Q: The target is a STAS-like domain-containing protein from Cyanophyceae.

Target sequence: MLYKVYDITGKFATDCDSGQELYDLIYPQLEQGKSVELDFTDVGVFASAFFNYAIGQLLQHKIVVDQLNHLLTFKALSPMGHNVLKRVVDNAKQYYADPQSRQAVDTVLEEYAASL

Starting minibinder: SEEERIARVTDIVFDIIMDIRQEVRRRGGNVSREEIREIVRERIDKALKEHPGLRSAILRELRRYPRR

The predicted pose of the binder on its target:
Amino acid sequence: MLYKVYDITGKFATDCDSGQELYDLIYPQLEQGKSVELDFTDVGVFASAFFNYAIGQLLQHKIVVDQLNHLLTFKALSPMGHNVLKRVVDNAKQYYADPQSRQAVDTVLEEYAASL
Amino acid sequence: SEEERIARVTDIVFDIIMDIRQEVRRRGGNVSREEIREIVRERIDKALKEHPGLRSAILRELRRYPRR
Repeated sequence: MLYKVYDITGKFATDCDSGQELYDLIYPQLEQGKSVELDFTDVGVFASAFFNYAIGQLLQHKIVVDQLNHLLTFKALSPMGHNVLKRVVDNAKQYYADPQSRQAVDTVLEEYAASL
Repeated sequence: SEEERIARVTDIVFDIIMDIRQEVRRRGGNVSREEIREIVRERIDKALKEHPGLRSAILRELRRYPRR
């Protein structure tokens, strides 16, 4: 199944809402073992928030993690986009692997944010 | 552009949080809440010094970073 990311994000793949929209389209296909190709033609700007919601969330699903290298491919993703994606994937692997450390850090970050 | 500025600030904040998580993991499983508070303050202060023109934007983005 091919998805033109530009149809969701336009030039700017930068926000969590568009990331969630893409996740909602692709997760059911990946869960069923169907191949997904994401076409980033004409998408020029990337932020971690987009990839964290679109791809990072996939890593909480054990079955999908085992299959992702086979099923999910990226077309026309710029070197900058690949770098952002790699950082997001690496962080998501750590985030979902250690729930206790995640909770402790998130609690302190919430305290810090509240004190601003 | 404004969209590129937003992307840059989001990535800075993401990197701050990654650094904090990596340091907590490096210190092992018995890191106290007080130690985590020091790590958080130190790493955010470092990032604000490295990006002085983005201080307000970084703090605003950190305020929006709840567990959800």

All structures and binding effects here are computed, not measured.

True or false: the binder replacements p.Thr10Asn/p.Met18Gly strengthen predicted binding.

A: True, predicted binding improves, and this mutant becomes the parent sequence. Thr10 rests against target Ala47 and Ala49; Asn10 keeps the Ala47 contact and hydrogen-bonds to target Ser48 and the Ala49 backbone. Gly18 gives up most of methionine's contact with target Asn91. The new bonds may explain the gain, but neither replacement is tested alone.

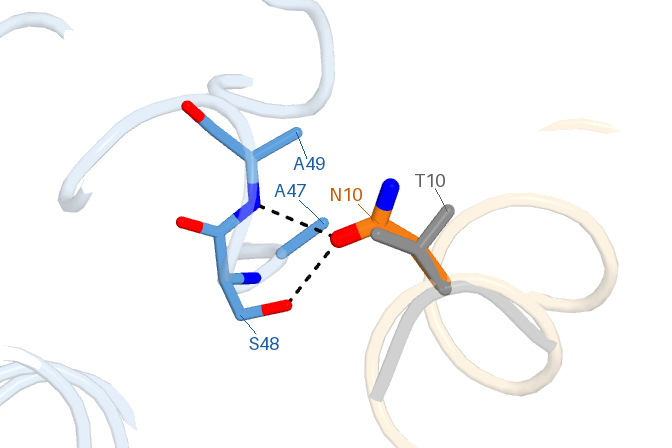
p.Thr10Asn, with the old side chain gray, the new one orange, and target Ala47, Ser48 and Ala49 blue. Dashes in these pictures mark polar contacts in a single prediction; the text counts only contacts that most of the models share.

Q: After p.Asp11Asn, does binding go down?

A: No, predicted binding rises sharply, and the replacement is kept. This first-helix position trades a salt bridge with target Arg87 for added hydrogen bonds to target Ser48 and the Phe46 backbone. Unlike aspartate, asparagine can donate side-chain hydrogen bonds, which probably suits this exposed backbone.

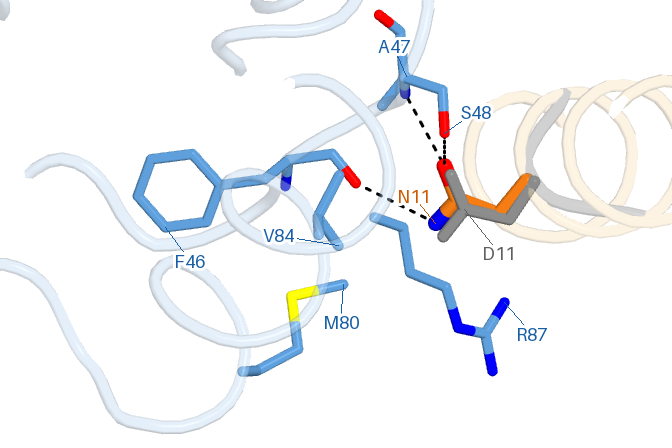
p.Asp11Asn beside target Phe46, Ser48 and Arg87.

Q: What happens when the binder carries p.Glu3Ile/p.Phe14Tyr/p.Pro66Ala?

A: Predicted binding improves, and all three carry forward. Ile3 meets target Phe12 as glutamate does, but offers a more hydrophobic surface. Tyr14 stays against target Ser48 and Asn52, exchanging Val88 and Asn91 for Ala49. Ala66 loosens proline's contact with target Glu110. The credit cannot be divided.

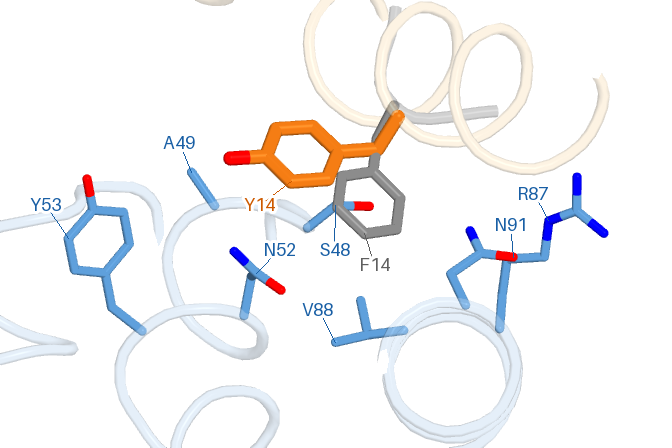
p.Phe14Tyr beside target Ser48, Ala49 and Asn52.

Q: What's the likely effect of p.Arg25Met/p.Ile36Leu/p.Leu59Lys?

A: A predicted loss, so the parent sequence stands. Met25 lacks arginine's salt bridge to target Asp98. Leu36 keeps the same neighbours, while Lys59 brings a charge beside hydrophobic target Leu116. Any of them could contribute.

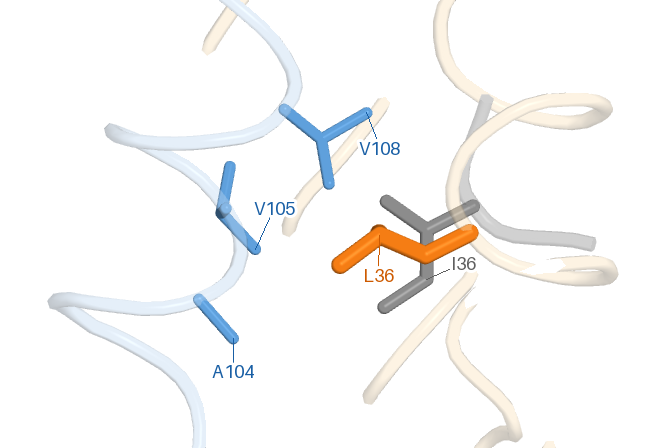
p.Ile36Leu beside target Ala104, Val105 and Val108.

Q: True or false: p.Ile20Tyr/p.Leu59Tyr/p.Arg68Met strengthens binding.

A: False; predicted binding is far weaker. In the parent sequence, Ile20 touches target Val105, Leu59 touches target Leu116, and Arg68 has no stable partner. The tyrosines may be too bulky, but the mutant cannot be placed reliably enough to tell.

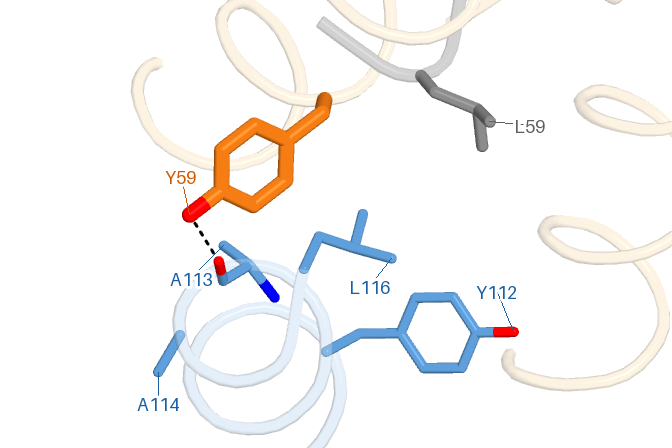
p.Leu59Tyr near target Tyr112 and Leu116.

Q: Does binding drop after p.Tyr14Phe/p.Asp19Ser/p.Arg21Leu?

A: Yes, it is predicted to drop. Phe14 retains the ring's packing, but Ser19 loses the salt bridge to target Arg87, and Leu21 loses target Tyr95 and Asp106. Those missing contacts are plausible causes.

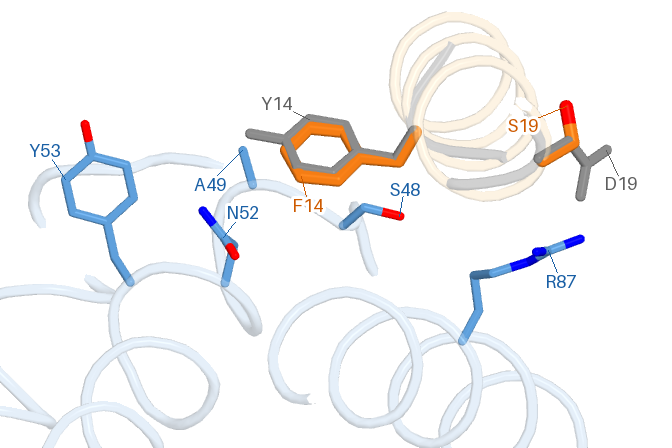
p.Tyr14Phe/p.Asp19Ser with target Ser48, Asn52 and Arg87.

Q: What happens to binding with p.Tyr14Asn/p.Ile36Glu?

A: It deteriorates greatly in the prediction. Asn14 hydrogen-bonds to target Asn52 but packs less than tyrosine. On the second helix, Ile36 nestles against target Ala104, Val105 and Val108, whereas Glu36 only grazes the valines. A carboxylate probably suits that nonpolar patch poorly.

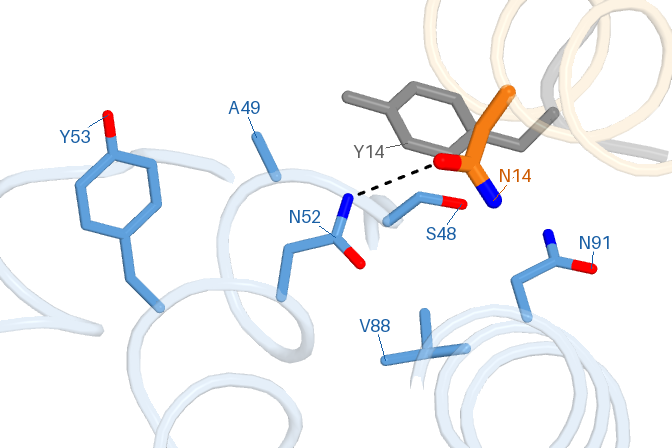
p.Tyr14Asn beside target Ser48, Ala49 and Asn52.

Q: What's the likely effect of p.Ile3Val/p.Asn10Gln/p.Ala66Gln?

A: A large predicted loss. Val3 still reaches target Phe12, and Gln66 has no lasting contact. Gln10 loses asparagine's bonds to the backbone of target Ser48 and Ala49, suggesting that an extra methylene misplaces the amide.

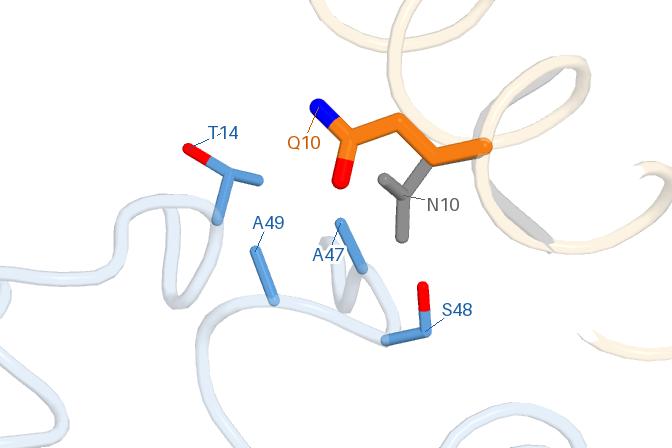
p.Asn10Gln beside target Ala47, Ser48 and Ala49.

Q: True or false: p.Ile36Leu/p.Leu59Ala strengthens binding.

A: False; modelled binding weakens. Leu36 still meets target Ala104, Val105 and Val108, and Ala59 still meets target Leu116, so the contacts leave this unexplained. Both mutants carrying Leu36 fare worse, though neither isolates it.

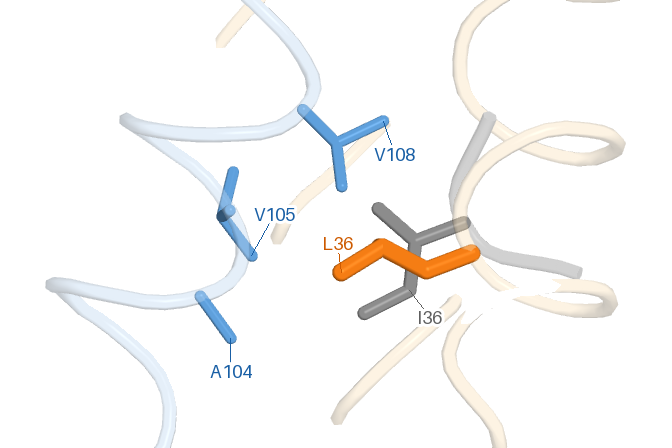
p.Ile36Leu with target Ala104, Val105 and Val108.

Q: After p.Arg21Lys, does binding go down?

A: Yes, predicted binding falls steeply. Lysine preserves the contact with target Val105 and the salt bridge to Asp106, but loses target Tyr95. Charge alone seems insufficient: arginine's flat guanidinium group may fit against that ring in a way lysine cannot.

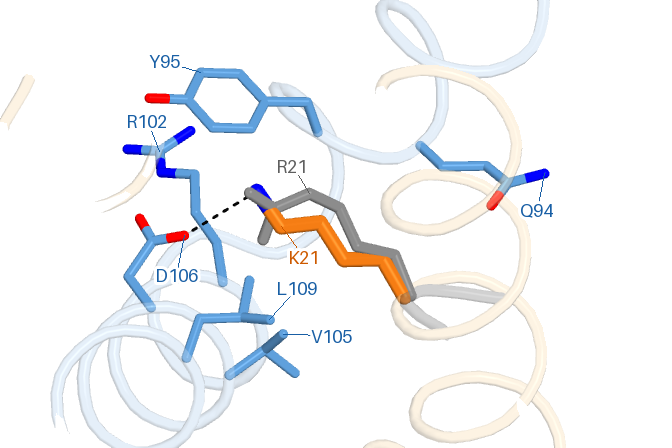
p.Arg21Lys among target Tyr95, Val105 and Asp106.

Q: What happens when the binder carries p.Ile3Thr/p.Ile17Pro?

A: Binding is expected to deteriorate badly. The positions still touch target Phe12 and Leu109, respectively, but binder Asp15 and Asp19 lose contacts with target Arg87. Proline lacks a backbone amide hydrogen and may distort the first helix, though Thr3 could also contribute.

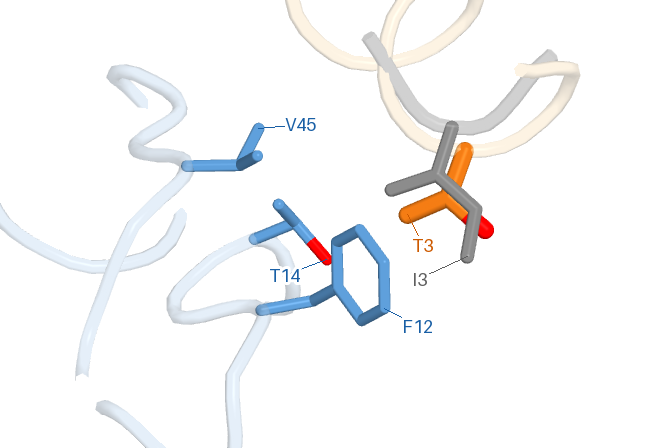
p.Ile3Thr near target Phe12, Thr14 and Val45.

Q: What's the likely effect of p.Gly18Ala/p.Gln22Asn/p.Val24Ile?

A: A loss in computed binding. Ala18 sits more firmly on target Asn91, and Asn22 turns packing with target Gln94 into a hydrogen bond. However, Ile24 only brushes valine's partner, target Val105, and binder Asp19 loses its salt bridge to target Arg87, perhaps outweighing those gains.

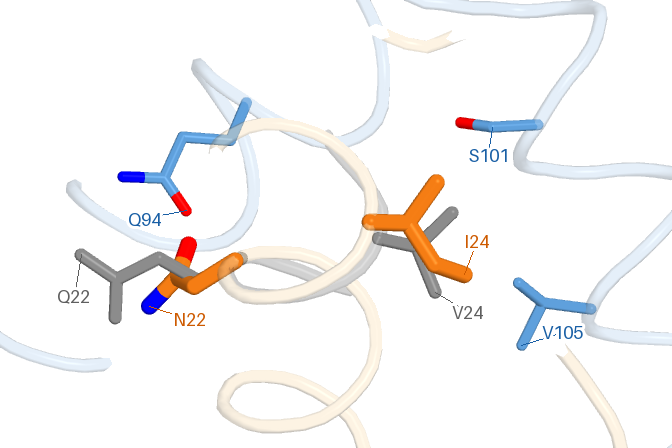
p.Gln22Asn/p.Val24Ile with target Gln94, Ser101 and Val105.

Q: True or false: p.Asn11Tyr/p.Arg21Met/p.Leu59Met strengthens binding.

A: False; predicted binding gets much weaker. Tyr11 forfeits the hydrogen bonds to target Phe46 and Ser48, and Met21 loses target Tyr95 and Asp106, while Met59 retains target Leu116. Positions 11 and 21 each matter when changed alone, making both suspects.

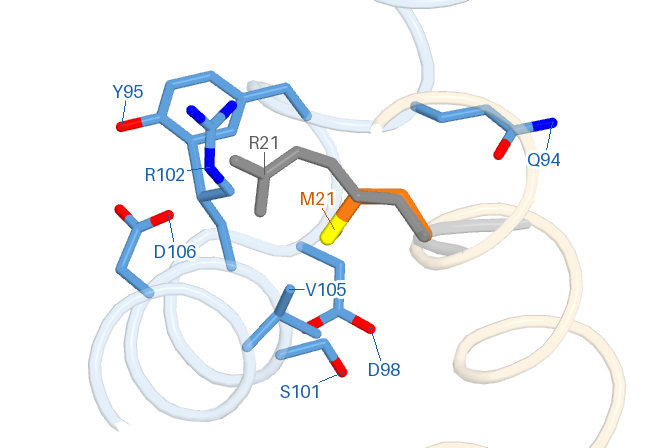
p.Arg21Met among target Tyr95, Val105 and Asp106.

Q: Does binding fall after p.Arg63Trp?

A: No, it stays about level in the prediction, and the replacement is not kept. On the third helix, arginine touches target Ala113 and Leu116, and tryptophan only Ala113. This position's contact with Leu116 appears dispensable.

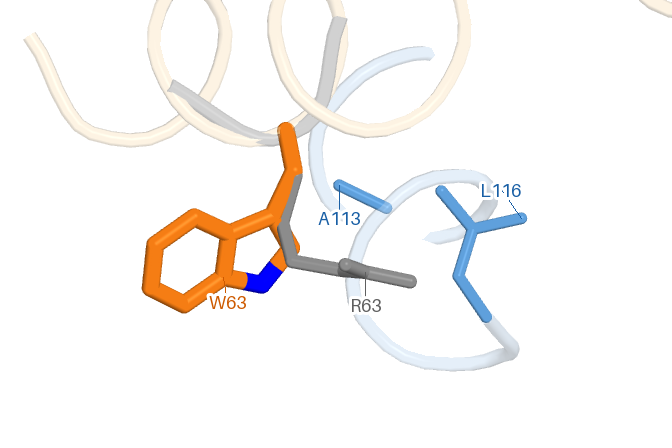
p.Arg63Trp beside target Ala113 and Leu116.

Q: What happens to binding with p.Ile17Tyr/p.Val40Ile?

A: Modelled binding deteriorates sharply. Both larger residues keep their partners, including target Leu109, but binder Ile20 loses target Val105, and binder Arg37 loses target Val108 and Glu111. Extra bulk may push neighbouring contacts apart.

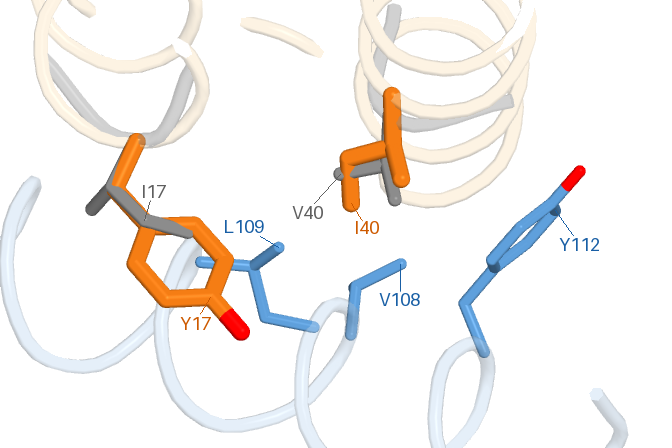
p.Ile17Tyr/p.Val40Ile with target Val108, Leu109 and Tyr112.

Q: What's the likely effect of p.Asn10Ile/p.Arg33Gln/p.Tyr65Ile?

A: A predicted loss. The Ile10 side chain cannot hydrogen-bond to the target backbone as asparagine does, Gln33 gives up the salt bridge to target Glu111, and Ile65 loses a faint contact with target Leu109. The polar losses seem the likelier causes.

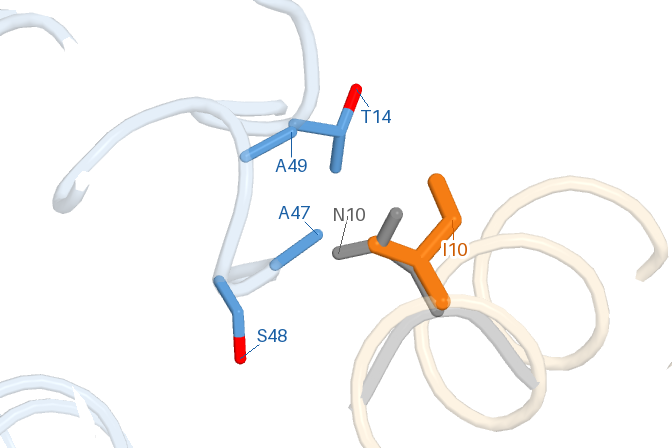
p.Asn10Ile beside target Ala47, Ser48 and Ala49.

Q: True or false: p.Ile3Phe/p.Ala7Glu/p.Asn11Gln strengthens binding.

A: False; computed binding is far weaker. The original residues meet target Phe12 and the stretch from Phe46 to Ser48. Enlarging all three might crowd that surface, but the mutant's modelled position is too uncertain to show contacts.

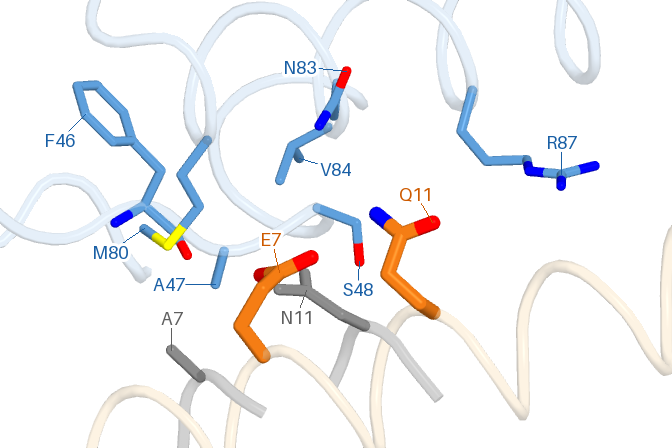
p.Ala7Glu/p.Asn11Gln near target Phe46, Ala47 and Ser48.

Q: After p.Arg21Tyr/p.Arg25Leu, does binding go down?

A: No, predicted binding holds roughly level, and the parent sequence stays. Tyr21 keeps target Tyr95 and Val105 and replaces the salt bridge to Asp106 with a hydrogen bond. Leu25 lies against target Gln94 and Asp98 without arginine's salt bridge. This suggests that reaching target Tyr95 matters more than charge at position 21.

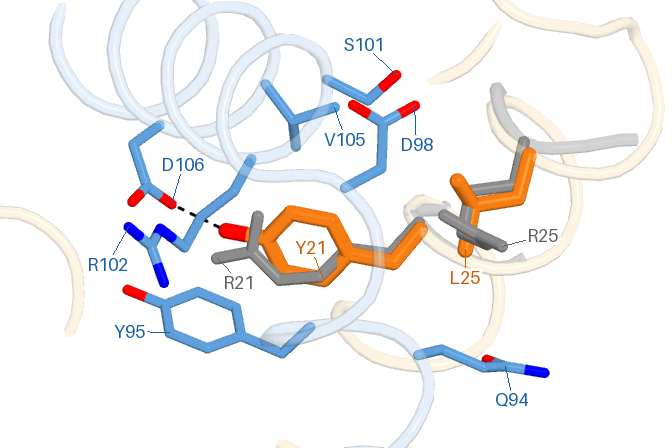
p.Arg21Tyr/p.Arg25Leu with target Gln94, Tyr95, Asp98 and Asp106.

Q: What happens when the binder carries p.Ile3Ala/p.Ala7Val?

A: Binding is predicted to weaken. Val7 adds target Thr14 and Val45 to its Ala47 contact, but Ala3 no longer reaches target Phe12, and binder Glu4 loses target Val45. Either lost packing or crowding could be responsible.

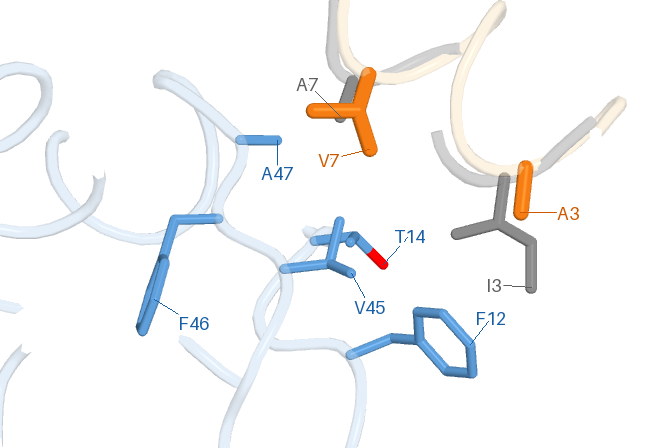
p.Ile3Ala/p.Ala7Val with target Phe12, Val45 and Ala47.

Q: Which design comes out best overall?

A: The one carrying p.Glu3Ile/p.Thr10Asn/p.Asp11Asn/p.Phe14Tyr/p.Met18Gly/p.Pro66Ala. Its interface is confidently modelled, and its predicted binding is far better than the starting design's.

Final sequence: SEIERIARVNNIVYDIIGDIRQEVRRRGGNVSREEIREIVRERIDKALKEHPGLRSAILRELRRYARR

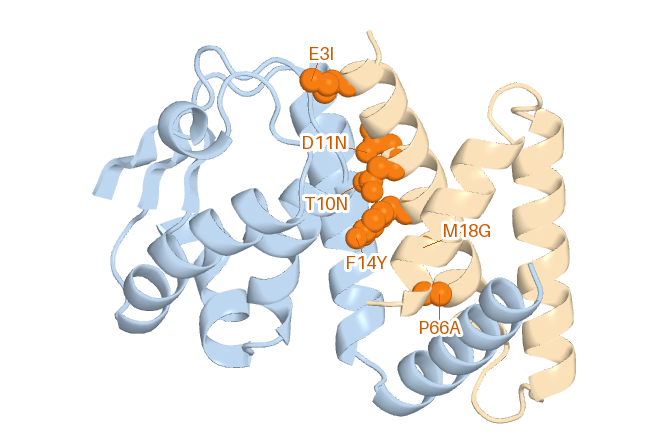
The final complex, with the target pale blue, the binder pale orange, and side chains that differ from the start as orange spheres.

Q: What does this target want from a binder?

A: The predictions favor short amides at binder positions 10 and 11, hydrogen-bonding to the target backbone at Phe46, Ser48 and Ala49, with the clearest evidence for Asn11. At position 21 they favor a flat, polar side chain reaching target Tyr95 and Asp106: arginine, or possibly tyrosine.

Evidence from combined replacements is less direct. It supports binder Ile3 against target Phe12, an aromatic ring at position 14, and aliphatic residues at 17, 20, 24, 36, 40 and 59 along the target surface from Ala104 to Leu116. It also supports keeping binder Asp19 paired with target Arg87, and binder Arg33 and Arg37 with target Glu111.

The predictions argue against aspartate at binder position 11 and lysine at 21 and, more tentatively, against longer side chains at 10 and 11, proline in the first helix, and charge or extra bulk in the hydrophobic patch.